The starting design was a 118-residue nanobody (VHH) that sat against the strands and adjoining loops of its target, the ATP synthase epsilon chain from Actinomycetota. All structures and binding effects here were predicted from computer-built interfaces, and none was measured.

Target sequence: MAAAPMHIEVVSAESHVLSADVTEVYARSVEGEIGILAGHQPAVIALDIAPVRVVLADGTSQRIAVHRGTLFVDQEGQVILLADIAELESEIDPERARKKRADLEQRLEQGEDELLRASLAKQNVRLQVVDDAPTADA

Starting design: QVQLQESGGGLVQAGGSLRLSCAASGTISNIKLYGWYRQAPGKEREFVATIFKNGLIFYADSVKGRFTISRDNAKNTVYLQMNSLKPEDTAVYYCAVVVKGSTPRLYWGQGTQVTVSS

Residues are numbered sequentially along each chain, without an antibody scheme. The binder's Phe47, Thr50, Phe52 and Phe58 gathered around target Phe72, with Phe58 also covering target Pro42, Ala43 and Val44. In the binder's framework, Tyr37 hydrogen-bonded to target Thr70, Glu44 lay against target Arg68, and Arg45 formed a salt bridge with target Asp84. Lys32 of CDR1 rested on target Ile80, while Val98 and Leu106 of CDR3 met target Leu82 and Ser12, respectively. Each mutant was built from the incumbent, meaning the best design so far, and compared with it.

## Mutant 1: T103K

When it came to T103K, predicted binding improved. Thr103 in CDR3 had no consistent partner, whereas the longer lysine just reached target His16, and binder Arg105 settled against target Ser15. The benefit may have come from how the loop sat, since the lysine's own contact was so light. This mutant became the incumbent.

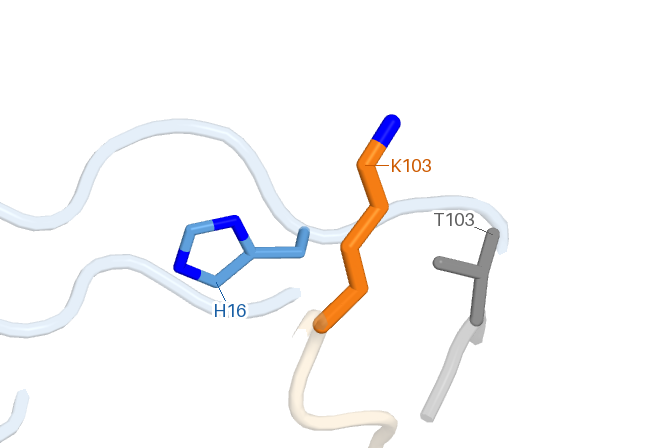
T103K near target His16, with the old binder laid onto the new pose, the old side chain in gray, the new one in orange and the target residue in blue. Here and below, any dashes link polar atoms that lie close in one sampled model; the discussion ignores those that don't recur across predictions.

## Mutant 2: L106R

The L106R mutant was expected to bind far more weakly than the incumbent. Leu106 in CDR3 had rested on target Ser12; arginine instead lay against target Leu82 and hydrogen-bonded to the backbone of target Ala83. Despite gains elsewhere, the hydrogen bonds from binder Tyr37 to target Thr70 and from binder Arg105 to target Ala13 disappeared. The long, charged side chain probably unseated its neighbors, and the swap was dropped.

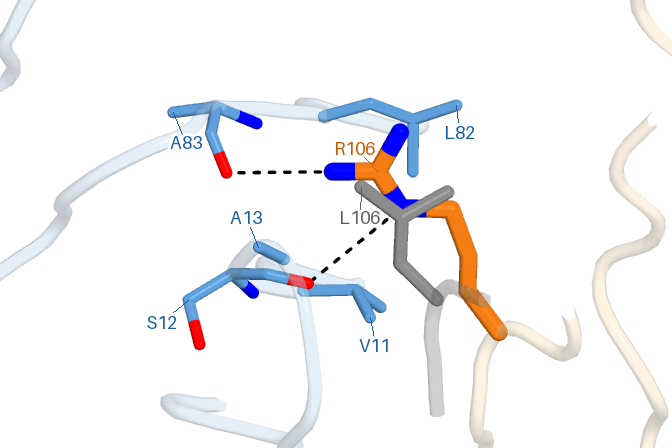
L106R among target Val11, Ser12, Ala13, Leu82 and Ala83.

## Mutant 3: L56M and R105E

Set against the incumbent, L56M with R105E came out equivalent in computed binding. In CDR2, methionine kept leucine's contact with target Asp74. In CDR3, glutamate gave up arginine's contacts with target Ala13 and Ser15, leaning on target Val11 and bringing a like charge near target Glu9. The contacts did not explain why this carried no net cost. Neither swap was kept.

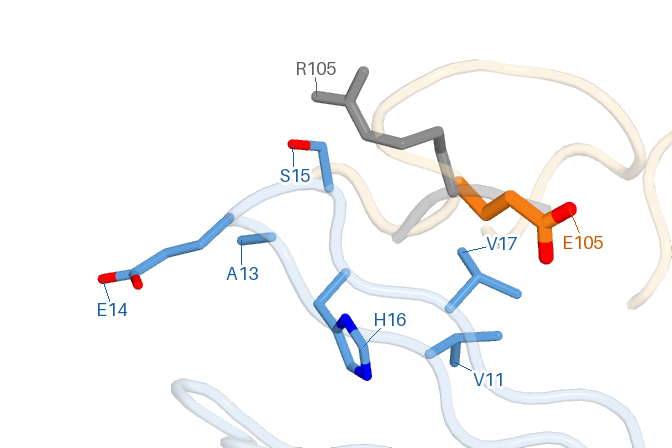
R105E beside the target stretch from Val11 to Val17.

## Mutant 4: L56F and L106Y

The binder was modified through L56F and L106Y, and its predicted affinity fell sharply. Binder residue 56 shifted from target Asp74 to Pro42. The tyrosine spread over target Val11, Ser12, Ala13 and Leu82 and hydrogen-bonded to the Ala13 backbone, while binder Leu33, Phe52 and Arg105 lost target Leu82, Ile80 and Ala13, respectively. Crowding by tyrosine was plausible, though neither swap was tested alone. Both were discarded.

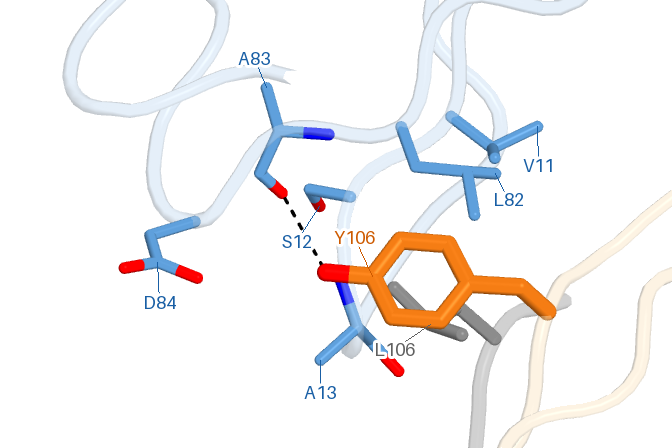
L106Y with target Val11 to Ala13 and Leu82 to Asp84.

## Mutant 5: Y59L

Y59L rendered the binder neither more nor less potent in predicted binding. Tyrosine and leucine alike only grazed target Val44, suggesting that this CDR2 position contributed little directly. Some CDR3 contacts shifted, and the incumbent stayed.

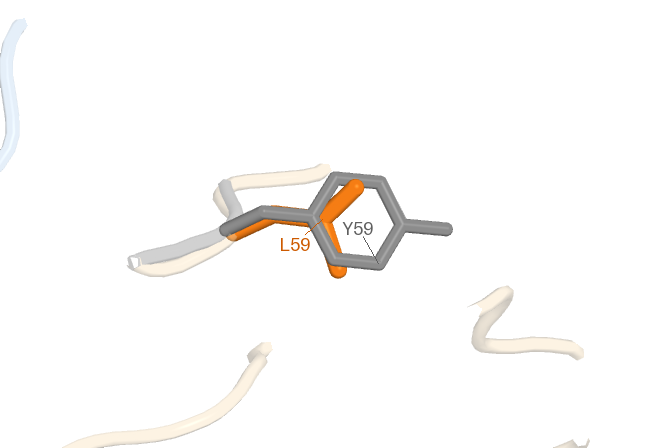
Y59L, with no target residue close enough to be drawn.

## Mutant 6: P104A and L106A

With P104A and L106A in place in CDR3, modelled binding rose. Pro104 had lain against target His16; alanine met target Glu9 and made a backbone hydrogen bond to His16. Unlike proline, alanine has a backbone NH and leaves the loop freer to adjust. Binder Ala106 only brushed target Val11, Ser12, Ala13 and Leu82, and binder Tyr37 gained contact with that leucine. Either the new bond or the reduced bulk could have helped. Both swaps were carried forward.

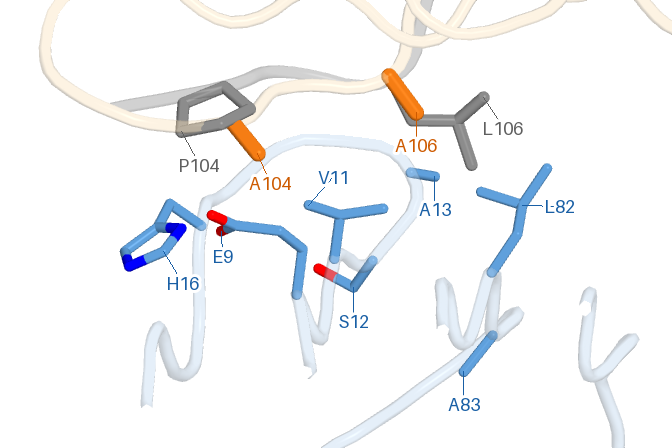
P104A and L106A with target Glu9, Val11, Ser12, Ala13, His16, Leu82 and Ala83.

## Mutant 7: A106N

As for A106N, predicted binding got much worse. Asparagine pressed on target Val11 and Leu82, which alanine had only skimmed, and binder Phe52 lost target Val73. A larger, polar amide presumably fitted poorly between these hydrophobic side chains, where it would shed water without gaining a hydrogen bond. Alanine was retained.

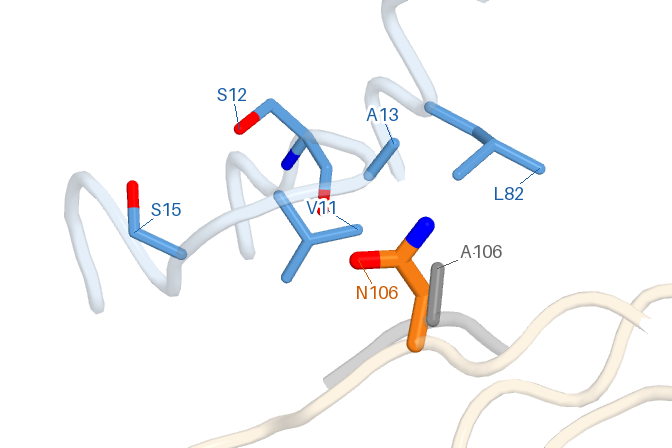
A106N among target Val11, Ser12, Ala13, Ser15 and Leu82.

## Mutant 8: T50S and A104G

The mutant carrying T50S and A104G was expected to bind on par with the incumbent. Each swap removed a methyl group. Ser50 in CDR2 hardly reached target Phe72, and Gly104 in CDR3 lost target Glu9 and the hydrogen bond to target His16. Gains elsewhere, including a salt bridge from binder Arg45 to target Asp84, may have compensated. Neither swap was adopted.

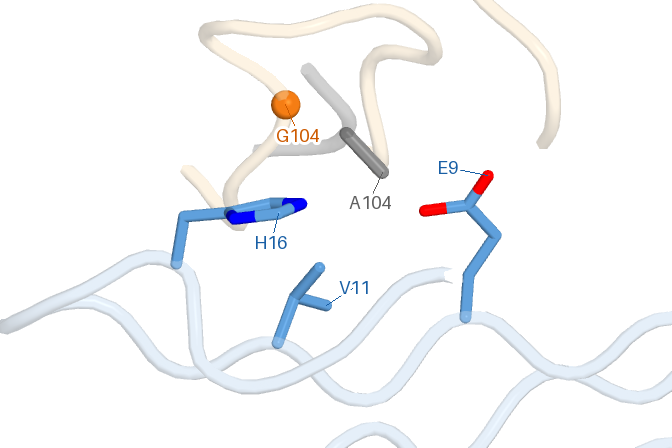
A104G near target Glu9, Val11 and His16.

## Mutant 9: F58E

Compared with the incumbent, F58E came out worse in predicted binding. The CDR2 phenylalanine had covered target Pro42, Ala43 and Val44, but glutamate reached only Val44. This nonpolar patch probably suited a broad ring better than a carboxylate, which prefers water. Phenylalanine stayed.

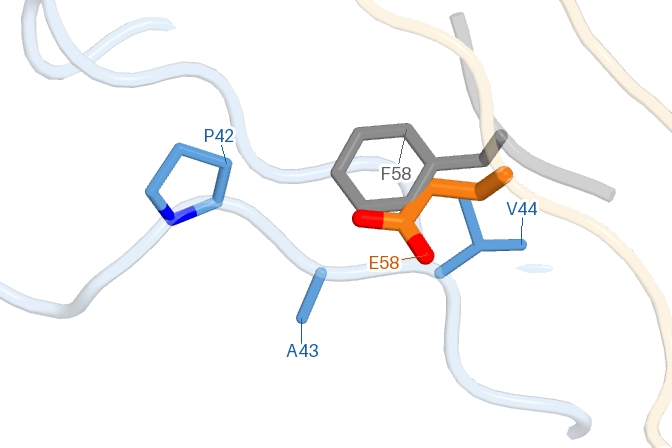
F58E beside target Pro42, Ala43 and Val44.

## Mutant 10: L33Y and N54G

The binder was altered through L33Y and N54G, and its computed affinity held steady. Tyr33 in CDR1 lay on target Phe72 as leucine had, while Gly54 in CDR2 gave up only a faint contact with target Gln75. Binder Lys32 gained a salt bridge to target Asp74, but binder Phe52 lost target Phe72 and Val73, perhaps an even trade. Both swaps were left behind.

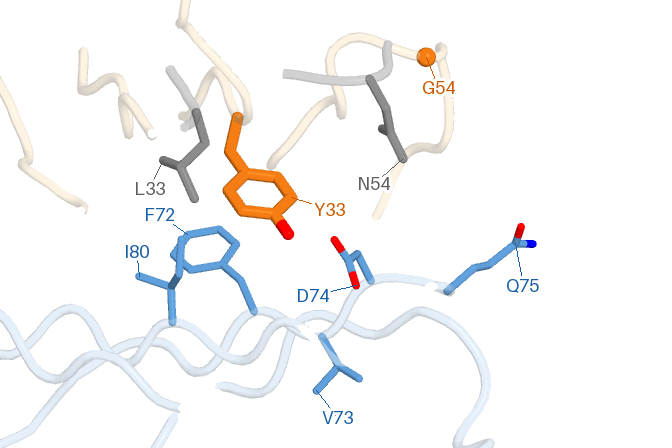
L33Y and N54G with target Phe72 to Gln75 and Ile80.

## Mutant 11: K32L and N54S

K32L and N54S together made the binder more potent in modelled binding. Leu32 in CDR1 kept lysine's contact with target Ile80, now matching one hydrophobic side chain with another. In CDR2, where asparagine had merely grazed target Gln75, serine sat against it and hydrogen-bonded to target Asp74. Binder Lys100 also gained a hydrogen bond to target His7. The credit could not be divided, and both swaps entered the incumbent.

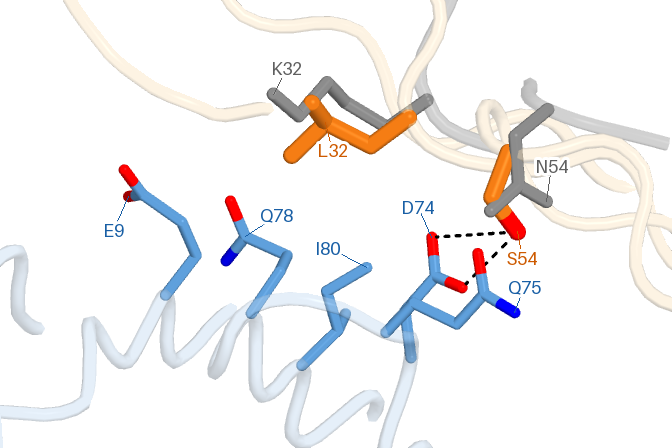
K32L and N54S with target Glu9, Asp74, Gln75, Gln78 and Ile80.

## Mutant 12: S54T

When it came to S54T, predicted binding stayed where it was. Threonine retained a hydroxyl but bonded to target Gln75 instead of Asp74, and also touched target Glu76. One polar contact apparently stood in for another, although binder Lys100 lost its bond to target His7. Serine was kept.

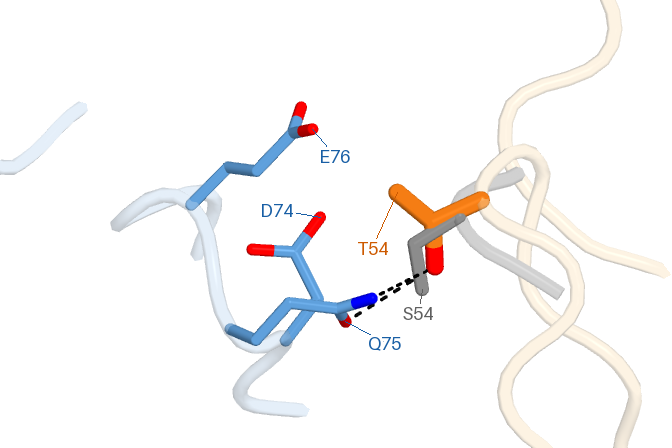
S54T beside target Asp74, Gln75 and Glu76.

## Mutant 13: S54K and A106W

The mutant with S54K and A106W was expected to show far weaker binding than the incumbent. Lysine exchanged serine's contacts for a salt bridge with target Glu76. Where alanine had touched target Val11, tryptophan also covered target Ser12, Ala13, Leu82 and Ala83, while binder Tyr37 lost target Leu82 and binder Phe52 lost target Val44 and Val73. Earlier mutants pointed to the tryptophan's bulk, though lysine could have contributed. Both were rejected.

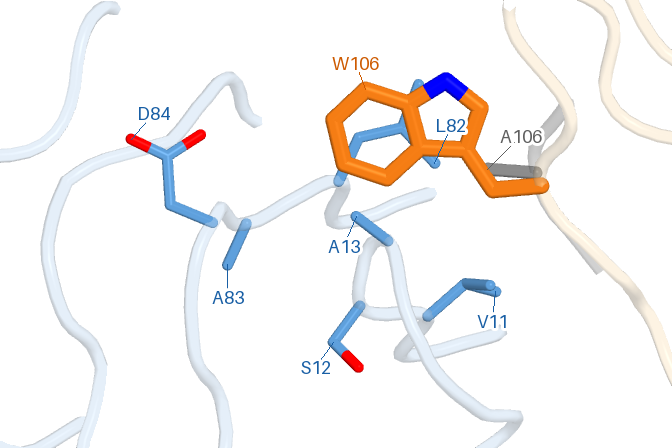
A106W with target Val11 to Ala13 and Leu82 to Asp84.

## Mutant 14: S54D and F58R

Against the incumbent, the CDR2 pair S54D and F58R was computed to bind worse. Aspartate bonded to target Gln75 rather than the like-charged Asp74. Arginine kept target Pro42 and Val44 and hydrogen-bonded to the Pro42 backbone, but lost target Ala43. As with F58E, a charge on this nonpolar patch may have been costly, although the aspartate's share was unknown. Neither swap was kept.

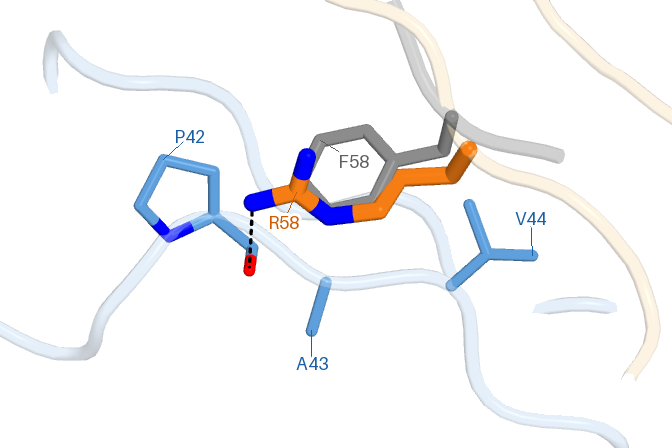
F58R beside target Pro42, Ala43 and Val44.

## Mutant 15: K103Q and A104T

With K103Q and A104T in place, predicted binding stayed level. Glutamine lay against target His16 as lysine had, hinting that reach mattered more than charge at this CDR3 position. Threonine preserved the backbone bond to target His16 and added a hydrogen bond to target Glu9, perhaps offset by binder Lys100 loosening from target His7 and Glu9. The incumbent was unchanged.

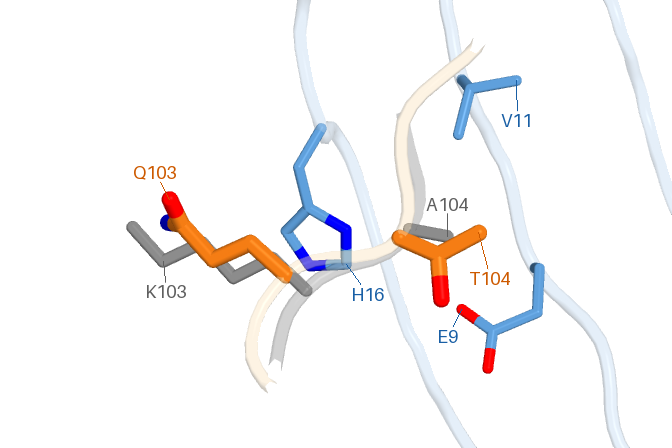
K103Q and A104T near target Glu9, Val11 and His16.

## Mutant 16: L56T and A106M

The binder was changed through L56T and A106M, and its modelled affinity fell. Thr56 in CDR2 kept target Pro42, met target Asp74 and hydrogen-bonded to the backbone of target Gln75. In CDR3, methionine lay on target Leu82 instead of Val11, and binder Tyr37 lost both that leucine and its bond to target Thr70. Extra bulk at binder position 106 was again a likely cause, though not an isolated one. Both swaps were dropped.

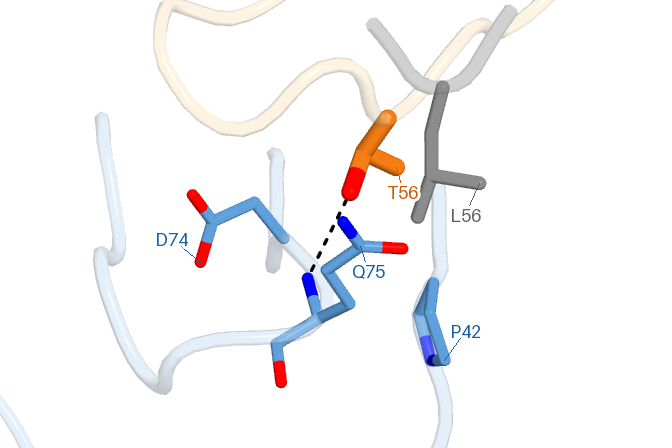
L56T among target Pro42, Asp74 and Gln75.

## The resulting design

The best design overall was mutant 11, carrying K32L, N54S, T103K, P104A and L106A. It was predicted to bind far better than the start, and its interface was modelled with confidence.

Final design: QVQLQESGGGLVQAGGSLRLSCAASGTISNILLYGWYRQAPGKEREFVATIFKSGLIFYADSVKGRFTISRDNAKNTVYLQMNSLKPEDTAVYYCAVVVKGSKARAYWGQGTQVTVSS

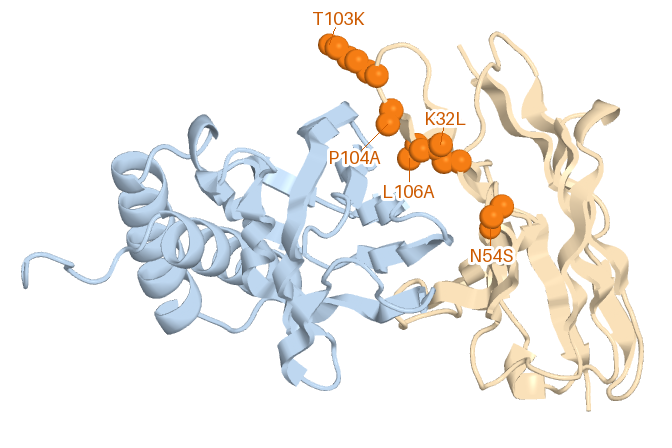
The whole final complex, with the target in pale blue, the binder in pale orange and the side chains that differ from the start as orange spheres.

## What the predictions favored

The predictions favored a hydrophobic center, with binder Leu33, Phe47, Thr50 and Phe52 around target Phe72, and binder Leu32, Leu33 and Val98 on target Ile80. Phenylalanine at binder position 58 suited target Pro42 to Val44, and both mutants with a charge there fared worse. Polar links surrounded this center, joining binder Tyr37, Glu44, Arg45 and Lys100 to target Thr70, Arg68, Asp84 and Glu9, respectively, though these binder residues were never swapped.

At the binder's edges, the best-placed designs had a small hydroxyl side chain at 54, a long polar one at 103, and alanine or threonine at 104 with a backbone bond to target His16, although glycine was tolerated there. The clearest preference was for a small, nonpolar alanine at binder position 106. Every mutant that introduced something larger there was predicted to bind worse, even when it added contacts. Bulk at 106 and charge at 58 were therefore the main things to avoid.